# Reshaping a nanobody against an ovoinhibitor domain

The starting design is a nanobody that sits against a Kazal-like domain of chicken ovoinhibitor, using its CDR1 and CDR3 loops and part of its framework. All structures and binding effects here are model predictions, not experimental findings.

Target: EIPEIDCDQYPTRKTTGGKLLVRCPRILLPVCGTDGFTYDNECGICAHNAQHGTEVKKSHDGRCKE

Starting binder: QVKLQQSGGGLVQPGGSLRLSCAASESISSYDRKGWYRQAPGNQRELVATIARSGSTIYADSVKGRFTISRDNAKNTVYLQMNNLEPGDTAVYYCNLATRYGGGLPIYYWGQGTQVTVSS

This is the structural model for those sequences.
């Protein structure tokens, strides 16, 4: 079972347009998203979802297979 | 910027079928992924299906065996064949082209959305 990402742990701020920006650490611990893209770390998935209103989840730790 | 024009959709009874189409204003072959997302009221957009440049596919568990994603690079078009539709498939369906330039987050481009309603 893959644990869910805890997106609430990451700080956010609102843009002038009211969108949430997730502030992510600059740490390379790659994860594979359910959308098939590799993210630099779990926070990247949180940031992507906030930007696009999506529900991408972690498929597994490490980079997506080629 | 690429323009995605969707067609298809509508009202269908449970067990029915629909085919969605999404025509791009430019070549789709260079995009990393082509896909379909759906959004029911009050929810975020969820992945339905995505197809990689290589042809490798990913489907949401809830649609596996019923939906088939495909693309025609010559026509710059992405398709979603939806069979054995259920009321839980009711949503606005969005075509998606996605790519990642070097580092950073994936870049998503969206179609206008089309309503699919499964109701008796």
């Amino acid at each position: 079972e893959i644990p869910e990402i805890d997106c609430d742990q990451y700080p956010t701020r609102k843009t002038t347009g009211g969108k949430l920006l997730v502030r992510c650490p600059r740490i390379l611990l790659p994860v594979c998203g359910t959308d098939g893209f590799t993210y630099d770390n779990e926070c990247g998935i949180c940031a992507h979802n906030a930007q696009h209103g999506t529900e991408v989840k972690k498929s597994h730790d490490g980079r997506c297979k080629e | 910027q690429v323009k995605l024009q969707q067609s298809g959709g509508g009202l269908v009874q449970p067990g029915g079928s629909l085919r969605l189409s999404c025509a791009a204003s430019e070549s789709i072959s260079s995009y990393d992924r082509k896909g379909w997302y759906r959004q029911a009221p009050g929810n975020q957009r969820e992945l339905v299906a995505t197809i990689a440049r290589s042809g490798s596919t990913i489907y949401a568990d809830s649609v596996k065996g019923r939906f088939t994603i495909s693309r025609d690079n010559a026509k710059n078009t992405v398709y979603l064949q939806m069979n054995n539709l259920e009321p839980g498939d009711t949503a606005v369906y969005y075509c998606n082209l996605a790519t990642r330039y070097g580092g950073g987050l994936p870049i998503y481009y969206w179609g206008q959305g089309t309503q699919v309603t499964v109701s008796s």

Numbering runs sequentially along each chain, without an antibody scheme. The binder's CDR1 rests near the target's Phe37. CDR3 covers that strand and the helix bearing Gly44, Ala47, His48 and His52, while the framework meets the target loop from Gly53 to Glu55.

Each variant is built on the running best and compared with it. Changed residues are always the binder's, and the partners they touch are the target's.

## 1. Position 58

Isoleucine 58, in CDR2, only grazes the target's Thr34, Asp35 and Gly36. What does changing it to histidine do?

Result: The variant ranks far lower, and its placement becomes uncertain. Such light contacts do not explain the drop.

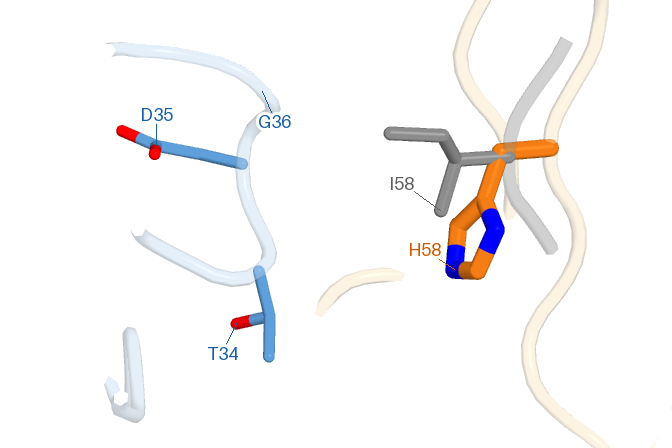
Isoleucine 58 to histidine near Thr34, Asp35 and Gly36, with the old side chain gray, the new one orange and target residues blue. The close-ups each come from a single predicted structure, whose polar contacts are dashed; a bond that most other predictions lack is treated as absent in the text.

## 2. Positions 100 and 108

In CDR3, Arg100 lies against Phe37, hydrogen-bonds to Thr38's backbone and forms a salt bridge with Asp40. Tyr108 hydrogen-bonds to Asp35 and His48 and leans on His48 and His52. What follows from arginine 100 to isoleucine with tyrosine 108 to threonine?

Result: The pair badly underperforms in silico, with no reliable docking. Isoleucine cannot form the salt bridge, though either change could be responsible.

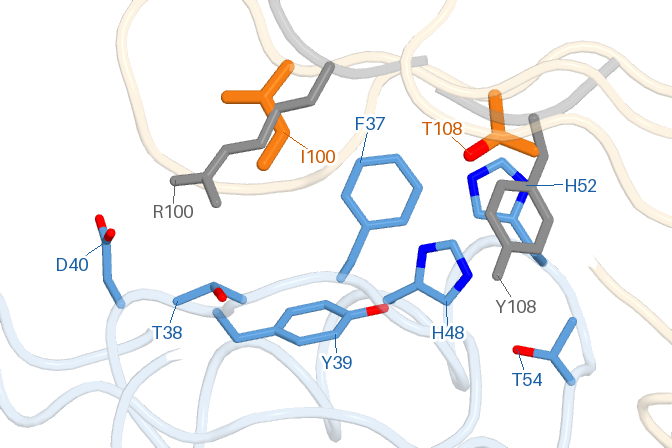
Arginine 100 to isoleucine and tyrosine 108 to threonine, with target Phe37, Asp40, His48 and His52.

## 3. Positions 105 and 106

CDR3's Leu105 touches Tyr39, Gly44, Ala47 and His48, and Pro106 touches Phe37, Tyr39 and His48. How do leucine 105 to proline and proline 106 to isoleucine fare?

Result: They rank lower. Ile106 keeps proline's partners, but Pro105 makes no lasting contact, and some packing on Phe37 and Thr54 disappears elsewhere. Moving the rigid proline may reshape the loop.

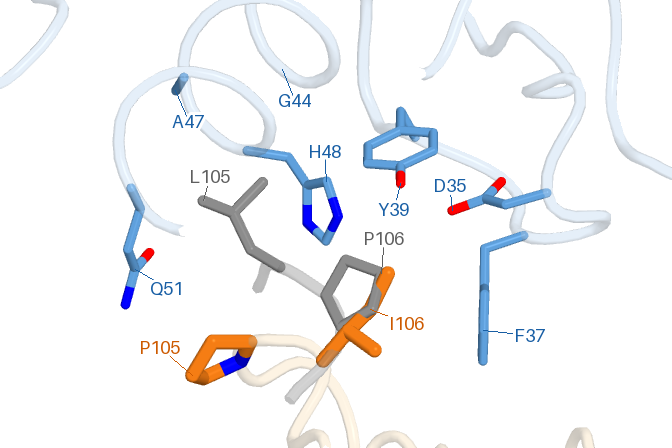
Leucine 105 to proline and proline 106 to isoleucine, with target Phe37, Tyr39, Ala47 and His48.

## 4. Position 108

Tyr108 spans Asp35, His48 and His52. What about tyrosine 108 to valine?

Result: The variant is superior by the score and becomes the running best. Val108 touches only His52, but the binder gains hydrogen bonds from Gly104's backbone to Asp40 and from Trp110 to His52. Its Arg100 also nears the like-charged target Arg63. A compact, nonpolar side chain may let the neighbours settle better.

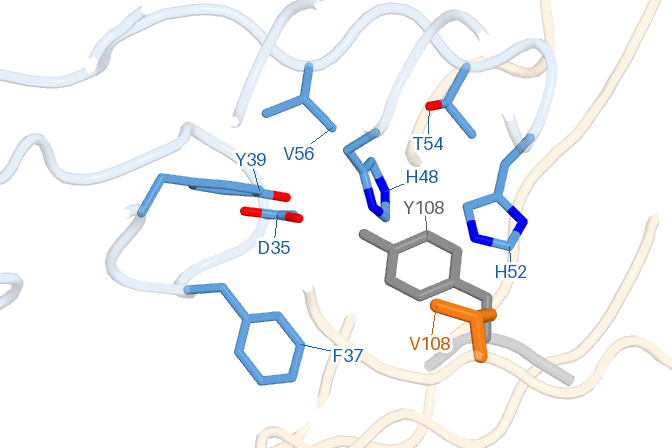
Tyrosine 108 to valine, with target Asp35, His48 and His52.

## 5. Positions 33 and 106

CDR1's Arg33 hydrogen-bonds to Asp35's backbone and rests on Gly36 and Phe37, which Pro106 also touches. What comes of arginine 33 to leucine with proline 106 to valine?

Result: They are predicted to diminish binding sharply, leaving no dependable pose. Leucine's side chain cannot hydrogen-bond and valine lacks proline's rigidity, so both are suspects.

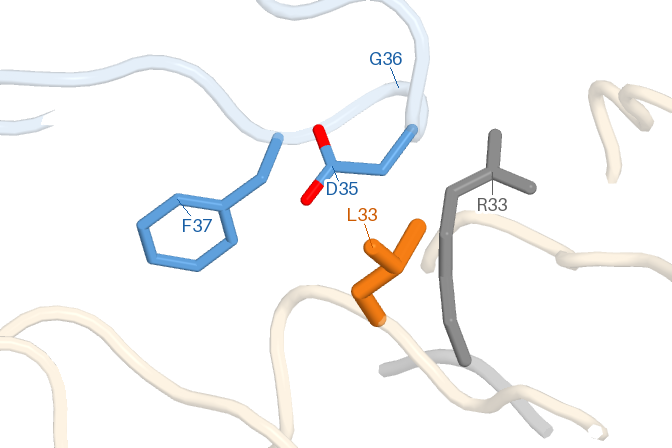
Arginine 33 to leucine, with target Asp35, Gly36 and Phe37.

## 6. Positions 58 and 100

Ile58 skims Thr34 to Gly36, while Arg100 holds Phe37, Thr38 and Asp40. How does isoleucine 58 to leucine work with arginine 100 to glycine?

Result: The variant is far inferior by the score and cannot be placed confidently. Glycine forfeits both charge and packing, but leucine may share the blame.

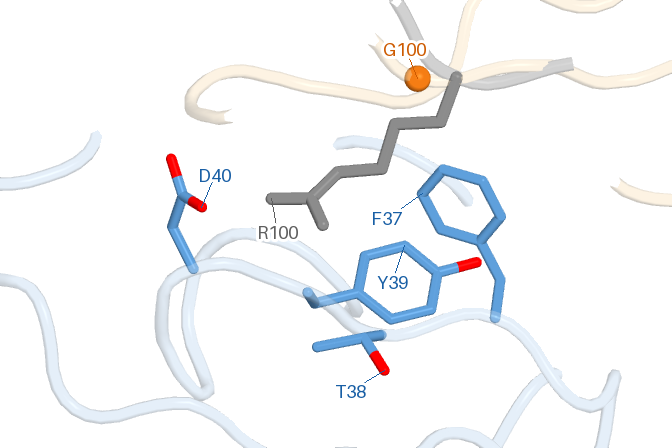
Arginine 100 to glycine, with target Phe37, Thr38 and Asp40.

## 7. Positions 58 and 105

Ile58 brushes the Asp35 region, and Leu105 now covers Tyr39, Gly44 and Ala47. What happens with isoleucine 58 to glycine and leucine 105 to lysine?

Result: The pair ranks much lower, without a trustworthy pose. A charge probably suits that largely nonpolar patch poorly, though the effects cannot be separated.

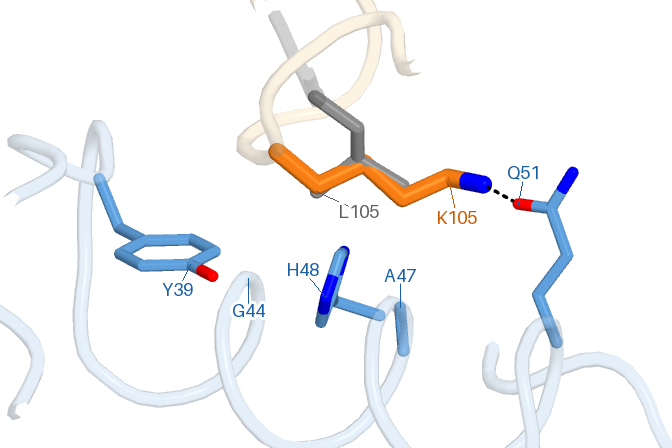
Leucine 105 to lysine, with target Tyr39, Gly44 and Ala47.

## 8. Position 58

Ile58 sits at the fringe of Thr34, Asp35 and Gly36. What does isoleucine 58 to leucine do alone?

Result: It underperforms heavily in silico. Leucine grazes the same residues, so contacts offer no explanation. Isoleucine's exact shape may support the binder's own structure.

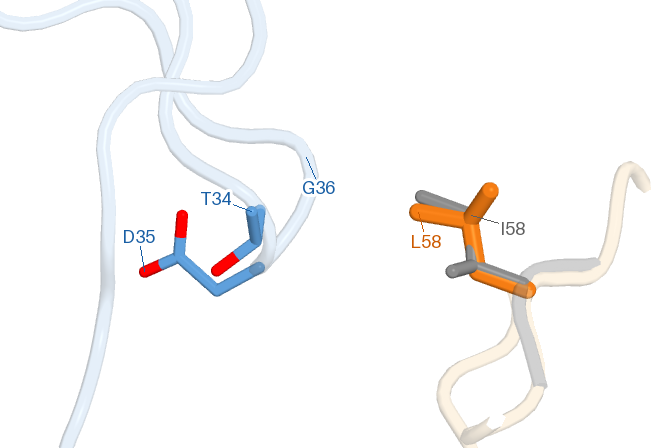
Isoleucine 58 to leucine, with target Thr34, Asp35 and Gly36.

## 9. Positions 33 and 100

Arg33 and Arg100 both touch Phe37, with polar links to Asp35 and Asp40 respectively. What about arginine 33 to leucine with arginine 100 to serine?

Result: The variant ranks far lower, and its docking is unresolved. It plausibly loses a polar anchor on each side of Phe37.

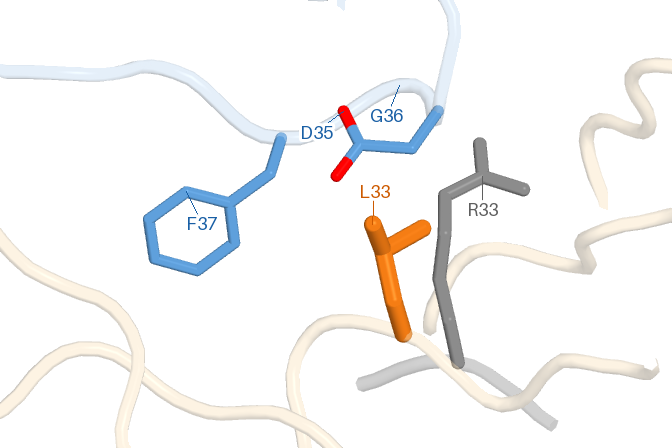
Arginine 33 to leucine, with target Asp35, Gly36 and Phe37.

## 10. Positions 104 and 105

CDR3's Gly104 bonds through its backbone to Asp40, and Leu105 meets Tyr39, Gly44 and Ala47. How do glycine 104 to asparagine and leucine 105 to methionine fare?

Result: They are predicted to diminish binding greatly. Asn104 still bonds to Asp40, Met105 trades Gly44 for His48, and the binder's Arg45 loses its backbone bond to Glu55. The binder may shift, though the cause is unclear.

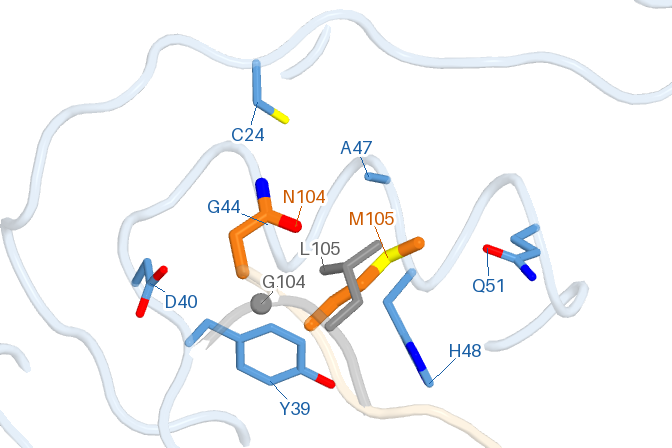
Glycine 104 to asparagine and leucine 105 to methionine, with target Tyr39, Asp40, Gly44 and His48.

## 11. Positions 100 and 103

Arg100 engages Phe37, Thr38 and Asp40, close to Arg63. CDR3's Gly103 hardly reaches Asp40. What follows from arginine 100 to lysine with glycine 103 to tyrosine?

Result: The pair outperforms the running best in silico and replaces it. Lys100 keeps Phe37 and the salt bridge, drops the Thr38 bond and avoids Arg63. Tyr103 lies against Leu28 and Asp40, while Leu105 leaves Tyr39. Added aromatic packing and reduced repulsion could both contribute.

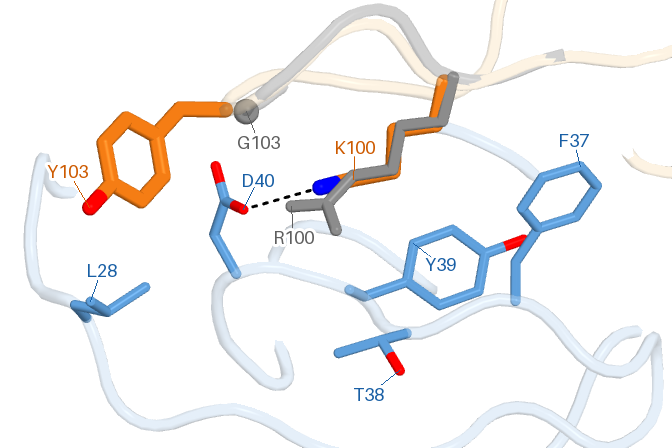
Arginine 100 to lysine and glycine 103 to tyrosine, with target Leu28, Phe37 and Asp40.

## 12. Positions 99 and 106

CDR3's Thr99 just brushes Phe37, and Pro106 nestles among Phe37, Tyr39 and His48. What do threonine 99 to valine and proline 106 to isoleucine bring?

Result: The variant is far inferior by the score. Both positions keep their partners, but Lys100 swaps its salt bridge for a bond to Thr38's backbone, and Leu105 leaves Gly44 and Ala47. This suggests an altered loop shape.

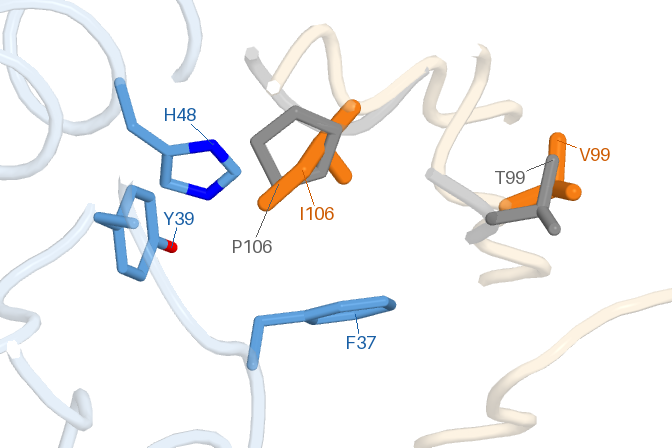
Threonine 99 to valine and proline 106 to isoleucine, with target Phe37, Tyr39 and His48.

## 13. Positions 100 and 105

Lys100 touches Phe37 and pairs with Asp40, while Leu105 covers Gly44 and Ala47. What about lysine 100 to threonine with leucine 105 to threonine?

Result: They rank much lower. Thr100 retains only Phe37, Thr105 touches only His48, and Tyr103 loses its packing. Short, uncharged side chains apparently cannot hold this stretch in place.

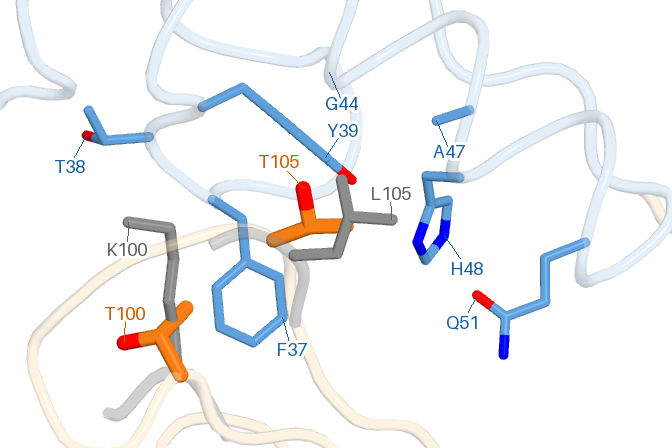
Lysine 100 and leucine 105 to threonine, with target Phe37, Gly44, Ala47 and His48.

## 14. Position 58

Ile58 still lightly touches Thr34, Asp35 and Gly36. How does isoleucine 58 to valine compare?

Result: It is predicted to diminish binding markedly. Valine grazes only Thr34, and Pro106 loses His48. These small differences hardly account for the drop.

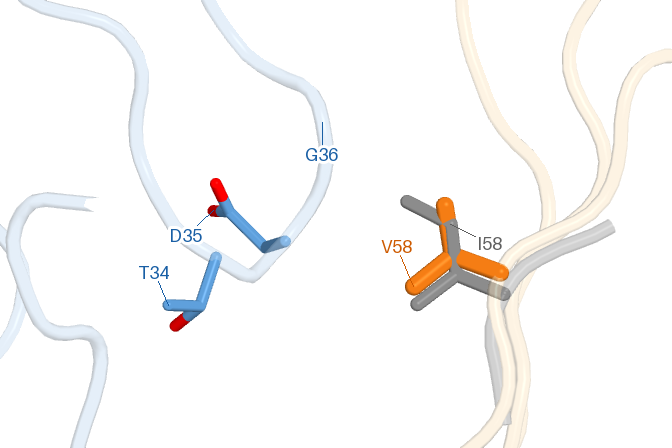
Isoleucine 58 to valine, with target Thr34, Asp35 and Gly36.

## 15. Position 108

Val108 rests on His52. What does valine 108 to glutamine do?

Result: The variant ranks far lower. Gln108 reaches His48 too, but Pro106 loses His48 and Trp110 loses Thr54. The longer side chain may displace its neighbours.

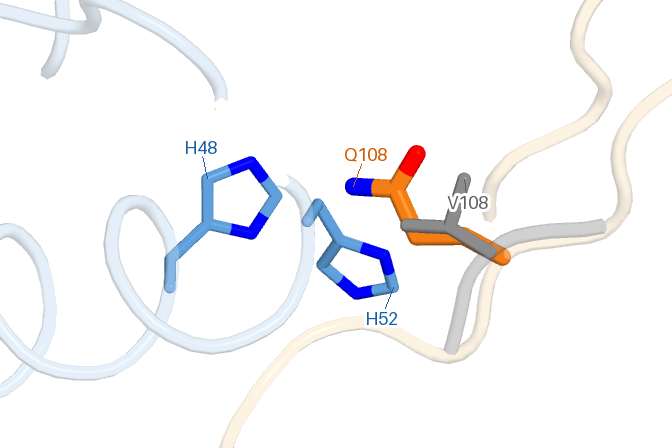
Valine 108 to glutamine, with target His48 and His52.

## 16. Position 108

With His52 still its only partner, how does valine 108 to tryptophan fare?

Result: It underperforms severely in silico. Trp108 touches Asp35, Phe37, His48 and His52, yet Pro106 loses His48 and the binder's Tyr37 loses Thr54. Its bulk probably crowds the interface.

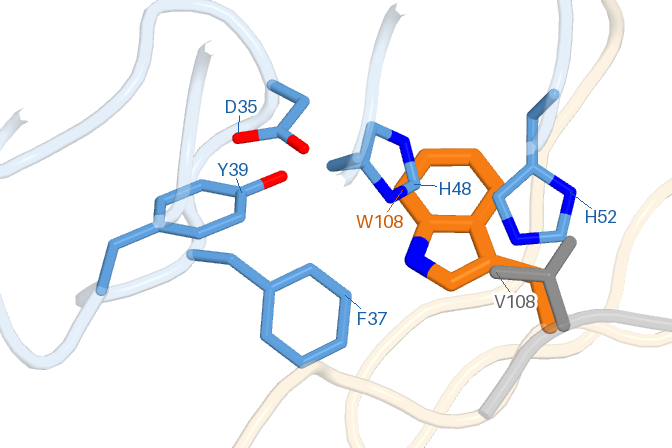
Valine 108 to tryptophan, with target Asp35, Phe37, His48 and His52.

## 17. Positions 33 and 98

Arg33 meets Asp35, Gly36 and Phe37, and CDR3's Ala98 touches Phe37. What comes of arginine 33 to glutamine with alanine 98 to methionine?

Result: The variant ranks about level, so the running best stays. Gln33 keeps Phe37 and the bond to Asp35's backbone. Met98 adds His48 and the binder's Leu47 gains Asp35, while Pro106 loses His48 and Tyr103 loses Asp40. Gains and losses may cancel.

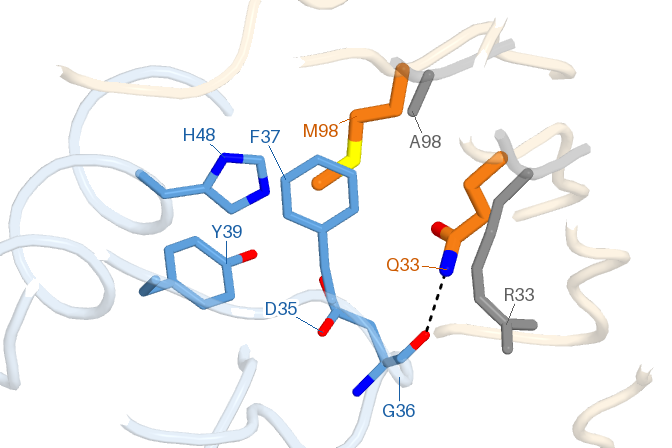
Arginine 33 to glutamine and alanine 98 to methionine, with target Asp35, Phe37 and His48.

## 18. Positions 32 and 103

CDR1's Asp32 lies on Phe37, and Tyr103 on Leu28 and Asp40. What about aspartate 32 to asparagine with tyrosine 103 to glycine?

Result: The pair is far inferior by the score. Asn32 keeps Phe37, but Gly103 merely grazes Asp40. Losing the ring is a plausible cause, though losing the charge may also matter.

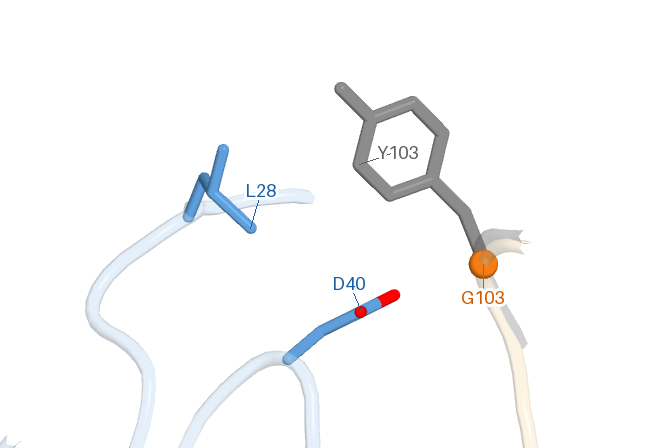
Tyrosine 103 to glycine, with target Leu28 and Asp40.

## 19. Positions 105 and 108

Leu105 covers Gly44 and Ala47, and Val108 meets His52. How do leucine 105 to serine and valine 108 to threonine fare?

Result: They rank far lower. Thr108 keeps His52, but Ser105 only skims Gly44 and His48. Hydroxyl groups probably substitute poorly for nonpolar packing on this helix.

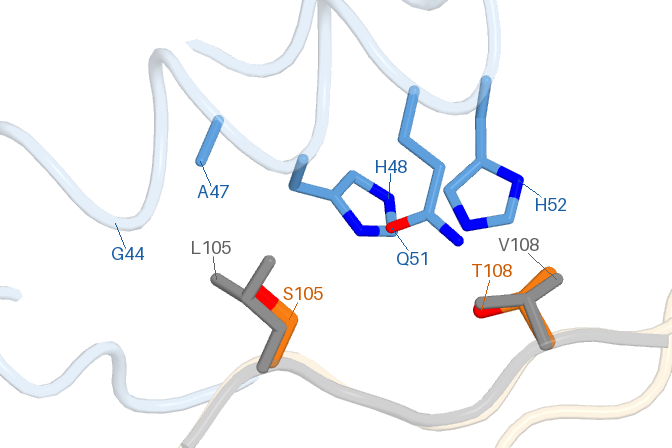
Leucine 105 to serine and valine 108 to threonine, with target Gly44, Ala47, His48 and His52.

## The overall best

Variant 11 is the overall best, carrying tyrosine 108 to valine, arginine 100 to lysine and glycine 103 to tyrosine. It ranks far higher than the start, with a confidently predicted interface.

Final binder: QVKLQQSGGGLVQPGGSLRLSCAASESISSYDRKGWYRQAPGNQRELVATIARSGSTIYADSVKGRFTISRDNAKNTVYLQMNNLEPGDTAVYYCNLATKYGYGLPIVYWGQGTQVTVSS

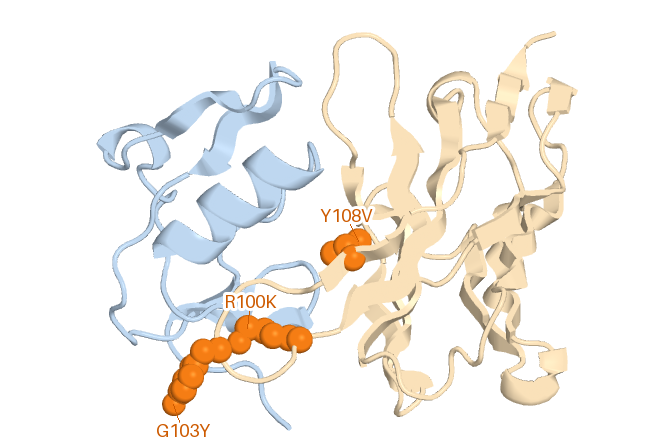
The final complex, with the target pale blue, the binder pale orange and the changed side chains as orange spheres.

## What this target wants

The predictions favor surrounding the target's Phe37 with binder positions 32, 33, 98, 100 and 106, while the framework holds Gly53 to Glu55. They favor a hydrogen-bond donor at 33 for Asp35's backbone, a positive charge at 100 for Asp40, and tyrosine at 103 against Leu28. Gly104, Leu105 and Pro106 appear to fit the loop to the target, although these preferences all rest on paired changes.

Single changes give firmer guidance: compact, nonpolar valine at 108 beside His52, and isoleucine at 58 despite its slight contact. The predictions argue against neutralizing position 100, replacing Leu105 with a short or charged residue, and enlarging position 108 just to touch more of the target.